# Editing a minibinder against thioredoxin

The target was thioredoxin from Actinomycetota.

Target sequence: MGANTVAVTDTTFKDAVLGADKPVLVDFWATWCGPCRMVAPVLEEIARDHADKLTVAKLDVDESPSTARDFQIMSIPTMILFDKGQPVKTIVGAKGKAALLRELDSIVGQSA

Starting binder sequence: DKSDRERLEYKRDLIRHQYRKIKRGAKKGKPSVEDVEQFISLVIAFIKFVIKVIRKRLRRRLNQ

Here is the predicted structure of the unmutated complex.
């Protein structure tokens, strides 16, 4: 758990993600998932660099299986971008920072 | 209990999906050690949770 990301669970998801004022990128992960651990520092950098436009949340699927099942998370890591309470983009698999930022371009914008 | 069943069912579904992913990769000539390693880790996590659930149910039965 990093300094710039926030943990969400089955009990907090509605308010923290669906009710959020800013877009929320939710990372679905588990402790047994090696690629999930490789993505974590990239997500911390993105959360730090774009805190004014985006919240990055992390959901442990072992702790919170109901939300993971509701959004049909069949493999991890999977990230879903929520905007105004709606899932607007799904990113499957571990990706580098540039690839993730490209996926998130509509929210964080192009930076030169 | 209901929470345990949901966790078991979800892990089972993840295992099935990961197995199918490995088979698809192998059929296409692109086997992945990382995918196999993740499968093994997931199966171990599943077995550990099954044991936990069995121990919980046994304690409840002995207390009835």

All structures here were predicted, and each expected effect on binding was computed from them rather than measured.

## Step 1: Tyr10→Ser

Tyr10→Ser, in the binder's first helix, was expected to hurt binding badly. The tyrosine had rested against the target's Val61, Pro65, Ala68 and Arg69 and hydrogen-bonded to the backbone of Ile73. With serine, the binder could not be placed reliably, perhaps because so small and polar a residue left this largely nonpolar patch uncovered. The starting design remained the parent, the best version so far.

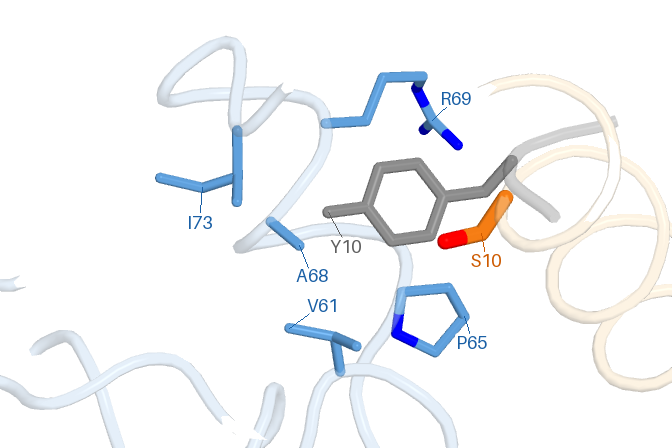
Tyr10→Ser, with the old side chain in gray, the new one in orange, and target residues Val61, Pro65, Ala68, Arg69 and Ile73 in blue. Here and below, any dashes link polar atoms that lie close in one sampled model; the text counts only contacts that most of the models share.

## Step 2: Leu14→Ile

One turn along the helix, Leu14→Ile was expected to hurt, and it was dropped. Leucine had touched both Trp32 and Met74 of the target, whereas isoleucine kept only Trp32. The binder's Arg7 also lost its hydrogen bond to the backbone of target Glu63. Leucine and isoleucine are similarly greasy, so the difference probably lay in shape: isoleucine branches closer to the backbone.

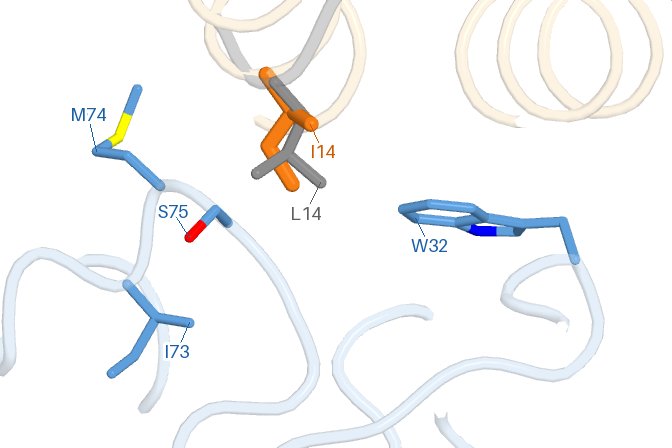
Leu14→Ile beside target residues Trp32, Ile73, Met74 and Ser75.

## Step 3: Ala45→Gly

In the binder's second helix, Ala45→Gly was expected to do severe harm. Alanine's methyl group had sat against target Trp32, and without it the predicted binding arrangement became uncertain. Glycine may have both removed that contact and loosened the helix. Alanine stayed.

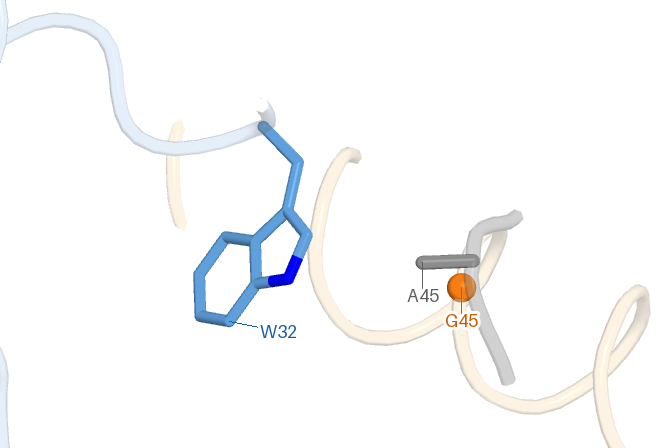
Ala45→Gly next to the target's Trp32.

## Step 4: His17→Ile

Binding was expected to suffer from His17→Ile, so the parent stood. This first-helix histidine had leaned on target Met74 and hydrogen-bonded to its backbone. An isoleucine side chain cannot make such a bond, but the variant gave no dependable model of the complex in which to check that explanation.

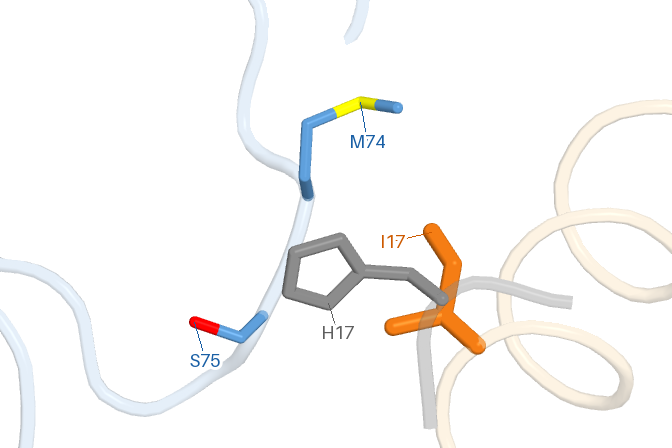
His17→Ile with target residues Met74 and Ser75.

## Step 5: Lys11→Leu

Lys11→Leu, in the first helix, was expected to help, and it became part of the parent. Lysine had formed a salt bridge with target Asp62, while leucine only grazed that residue and Trp32. The binder's Arg7 took over the salt bridge and gave up its hydrogen bond to the backbone of target Glu63. One positive partner may have been enough for Asp62, leaving position 11 free for a nonpolar residue that favors helices.

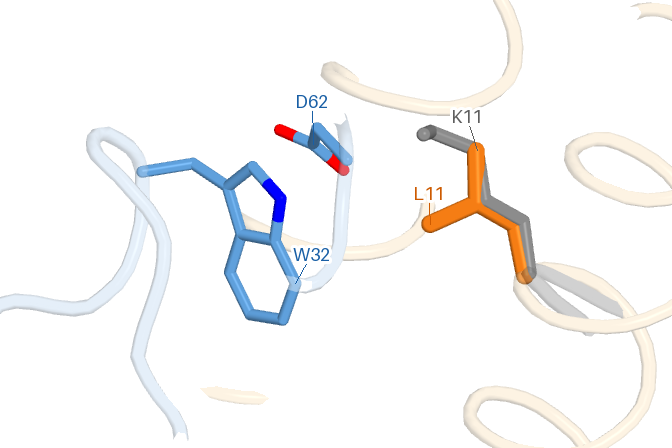
Lys11→Leu near target residues Trp32 and Asp62.

## Step 6: Gln38→Lys

The second-helix edit Gln38→Lys was expected to hurt greatly and was discarded. Glutamine had hydrogen-bonded to the backbone of target Ile76, but lysine found no lasting contact. A neutral amide, able both to donate and to accept hydrogen bonds, probably suited this stretch of backbone better than a flexible, charged side chain.

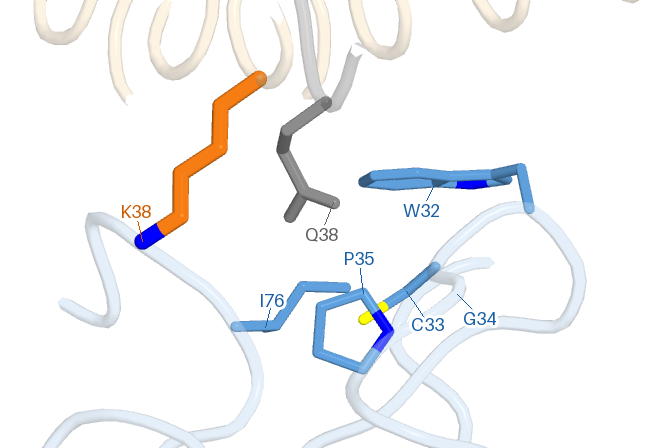
Gln38→Lys with target residues Trp32, Cys33, Gly34, Pro35 and Ile76.

## Step 7: Leu42→Val

Leu42→Val was expected neither to help nor to hurt. From the second helix, either side chain reached target Trp32. The binder's Gln18 gained a hydrogen bond to the backbone of target Met74, but with no clear overall benefit, the parent kept leucine.

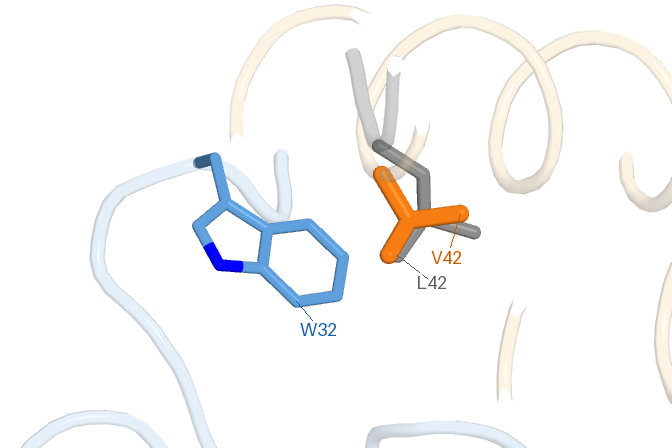
Leu42→Val beside the target's Trp32.

## Step 8: His17→Gln

With His17→Gln, the expected effect was harmful, and histidine was retained. In this parent, histidine simply lay against target Met74, and glutamine did the same. The contacts did not explain the difference, although a preference for the flat ring would fit both this result and the one for isoleucine.

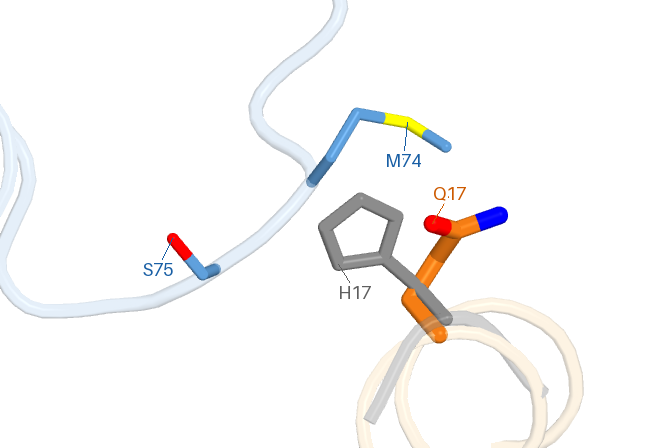
His17→Gln near target residues Met74 and Ser75.

## Step 9: Tyr10→Val

Tyr10→Val was expected to help binding and was carried forward. Valine held on to the target's Val61, Pro65 and Arg69, while losing the contact with Ala68 and the hydrogen bond to Ile73. Meanwhile, binder Glu6 settled against target Pro65 and Arg69, and binder Leu14 reached target Ser75.

Tyrosine's ring and hydroxyl were evidently dispensable. Unlike serine, valine offered a nonpolar surface, and its compactness may have let neighboring residues move closer to the target.

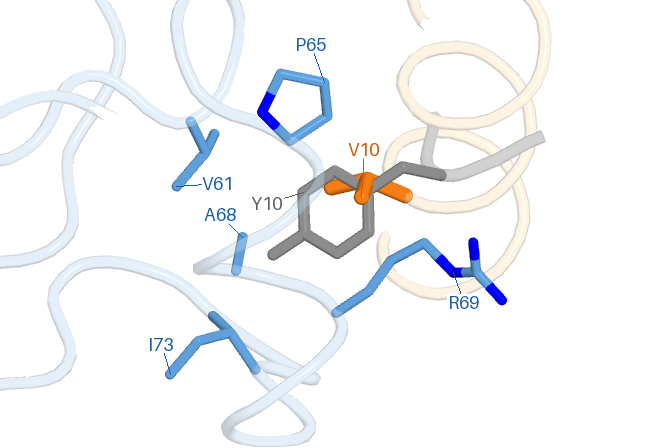
Tyr10→Val among target residues Val61, Pro65, Ala68, Arg69 and Ile73.

## Step 10: Arg60→Leu

Little change in binding was expected from Arg60→Leu, which was not kept. The position lay near the end of the second helix, where neither side chain engaged the target consistently. Binder Gln38 lost a contact with target Pro35, apparently at little cost.

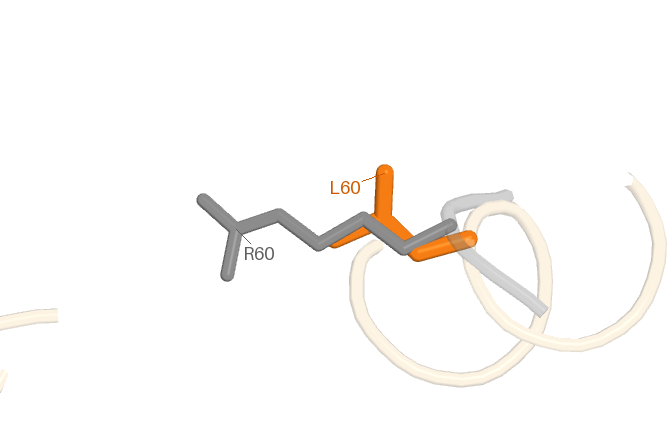
Arg60→Leu, with no target residue close enough to be drawn.

## Step 11: Arg7→Tyr

Back in the first helix, Arg7→Tyr was expected to hurt sharply. Tyrosine still touched the target's Asp62 and Pro65, but it replaced the salt bridge to Asp62 with a hydrogen bond. With binder Lys11 already gone, this probably deprived the aspartate of its remaining positive partner. The parent kept arginine.

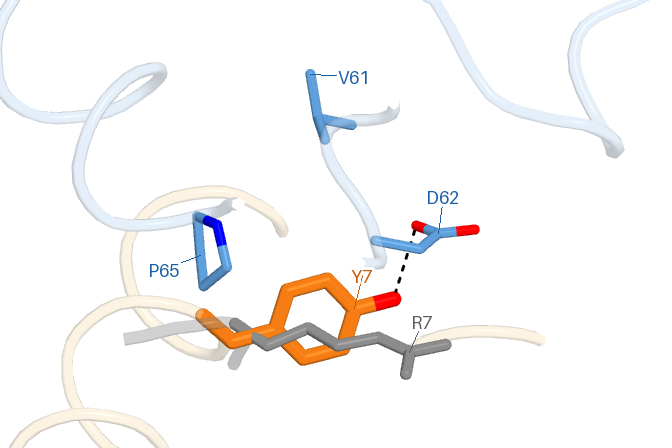
Arg7→Tyr with target residues Val61, Asp62 and Pro65.

## Step 12: Leu58→Arg

Leu58→Arg left expected binding about where it was, and the parent was unchanged. Neither residue made a persistent target contact from this site late in the second helix, which likely explained why adding a charge mattered so little.

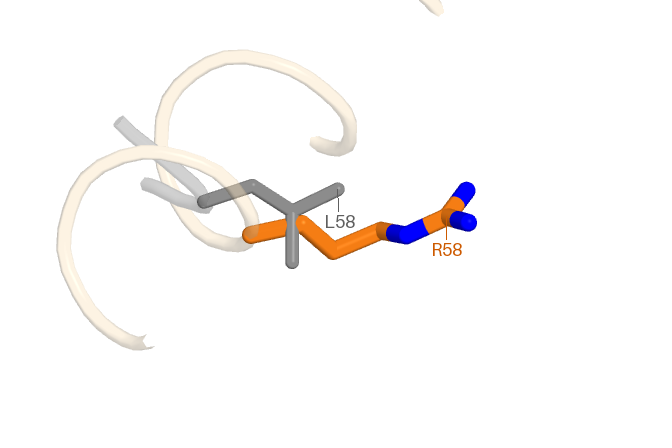
Leu58→Arg, with no target residue near enough to show.

## Step 13: Leu42→Val

Made on the parent that now carried Val10, Leu42→Val was expected to help, and it was adopted. Valine again preserved the contact with target Trp32, but this time binder Leu14 also gained one with target Ile76. The same edit had been neutral alongside Tyr10, suggesting that smaller side chains at both positions let the helices sit more snugly on the target.

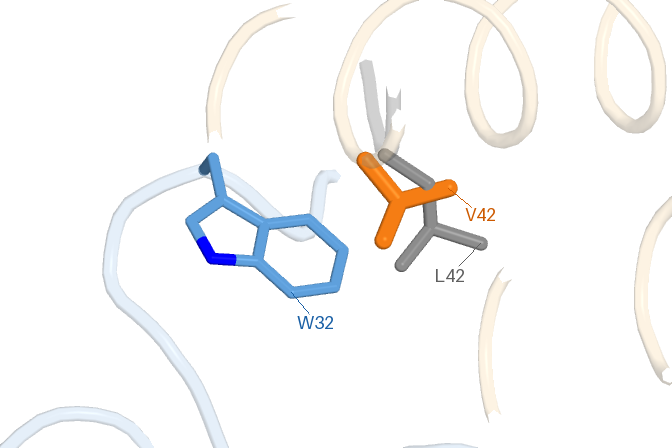
Leu42→Val and the target's Trp32.

## Step 14: Val10→Ser

Val10→Ser was expected to damage binding heavily and was set aside. In the current parent, valine nestled among the target's Val61, Pro65, Ala68 and Arg69. Serine once more left the binder without a trustworthy placement, reinforcing the idea that this patch needed nonpolar cover.

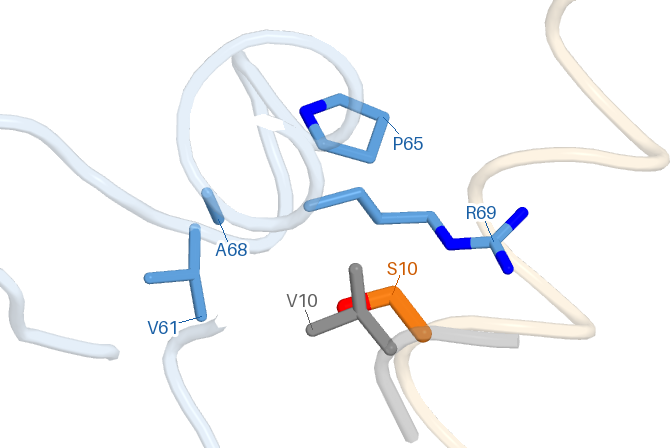
Val10→Ser among target residues Val61, Pro65, Ala68 and Arg69.

## Step 15: Leu14→Thr

A large loss of binding was expected from Leu14→Thr. Leucine had spanned the target's Trp32, Met74, Ser75 and Ile76, of which threonine retained only Met74. The losses spread along the helix: binder Glu9 no longer lay against target Arg69, and binder Val10 lost target Val61 and Ala68. Threonine branches early like isoleucine and is also shorter and more polar, so it probably lacked both the reach and the greasy surface required. Leucine stayed.

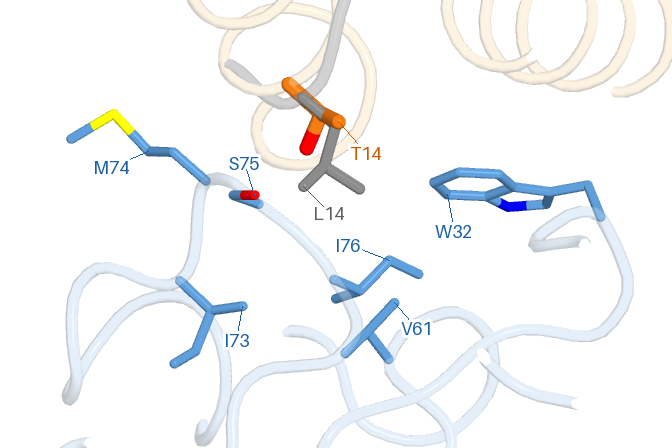
Leu14→Thr with target residues including Trp32, Met74, Ser75 and Ile76.

## Step 16: Val10→Gln

Val10→Gln was expected to hurt severely, and the parent kept valine. Its fit against the target patch around Val61 and Pro65 gave way to a complex that could not be modelled with confidence. Glutamine is larger than serine, so extra length apparently did not make a polar side chain acceptable here.

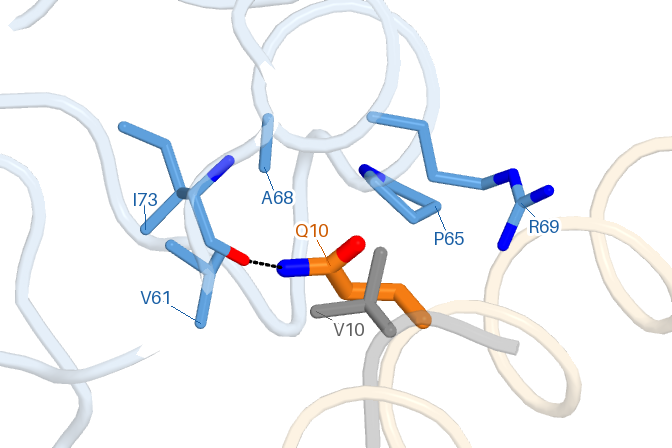
Val10→Gln near target residues Val61, Pro65, Ala68, Arg69 and Ile73.

## Step 17: Arg60→Leu

On the parent containing Val42, Arg60→Leu was again expected to make no real difference, and it was left out. As before, neither arginine nor leucine had a stable contact with the target.

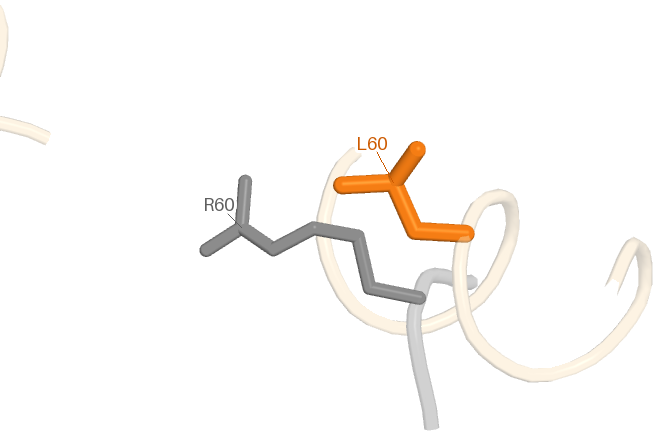
Arg60→Leu, too far from the target for any of its residues to appear.

## Step 18: Val10→Thr

Val10→Thr was expected to hurt, though less than serine or glutamine, and was not retained. Threonine only brushed the target's Val61, Pro65, Ala68 and Arg69, where valine had sat closely, and binder Leu14 lost target Ile76. Target Arg69 gained a salt bridge with binder Asp13 but also came near the like charge of binder Arg12. Threonine is nearly valine's shape, with a hydroxyl in place of one methyl, which pointed to polarity as the likely problem.

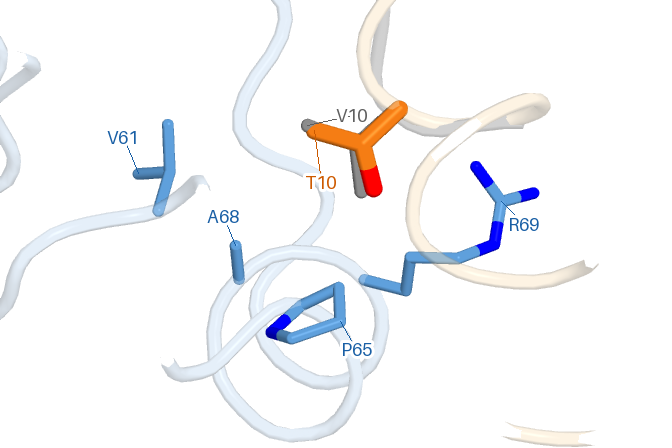
Val10→Thr beside target residues Val61, Pro65, Ala68 and Arg69.

## Step 19: Glu6→Asn

Early in the first helix, Glu6→Asn was expected to be roughly neutral, so glutamate stayed. It had touched the target's Pro65, Ser66 and Arg69, with a hydrogen bond to Ser66 and a salt bridge to Arg69. Asparagine still lay against Pro65 and Arg69 and hydrogen-bonded to both Ser66 and Arg69, which may have made up for the missing charge.

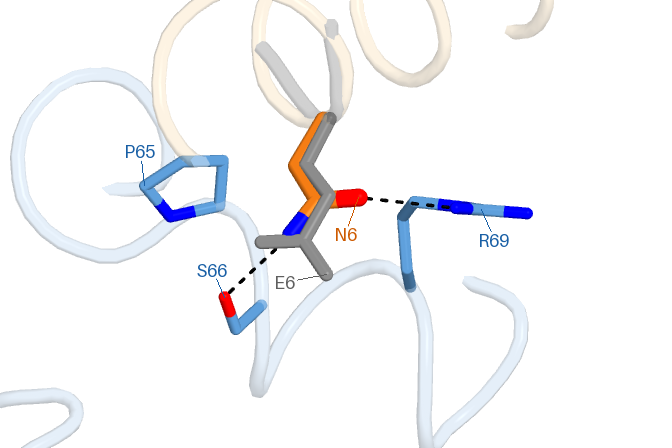
Glu6→Asn with target residues Pro65, Ser66 and Arg69.

## The final design: Tyr10→Val, Lys11→Leu and Leu42→Val

The best design was the parent established in step 13. Together, its three edits were expected to help binding greatly compared with the start, and its interface was predicted with confidence.

Final binder sequence: DKSDRERLEVLRDLIRHQYRKIKRGAKKGKPSVEDVEQFISVVIAFIKFVIKVIRKRLRRRLNQ

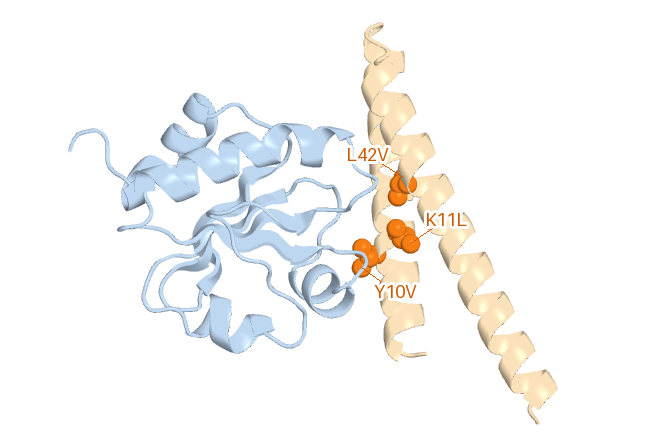
The final complex, with the target in pale blue, the binder in pale orange, and the edited side chains Val10, Leu11 and Val42 as orange spheres.

## What this target wants from a binder

The predictions favored a closely fitted nonpolar center. At binder position 10, valine suited the target's Val61, Pro65, Ala68 and Arg69 better than tyrosine did. At position 14, leucine bridged the target's Trp32 and its loop from Met74 to Ile76. The binder's Leu11, Ser41, Val42 and Ala45 also gathered around that tryptophan, though valine's advantage at 42 appeared only once Val10 was present.

Around this center, the predictions favored a positive binder Arg7 for target Asp62, the amide of binder Gln38 for the backbone of target Ile76, and binder His17 against target Met74. Position 6 accepted either glutamate or asparagine, and the edits at 58 and 60, away from the interface, mattered little.

The binder choices to avoid, according to these predictions, were serine, glutamine or threonine at 10, early-branching isoleucine or threonine at 14, and glycine at 45. Tyrosine at 7, lysine at 38, and isoleucine or glutamine at 17 were also expected to hurt.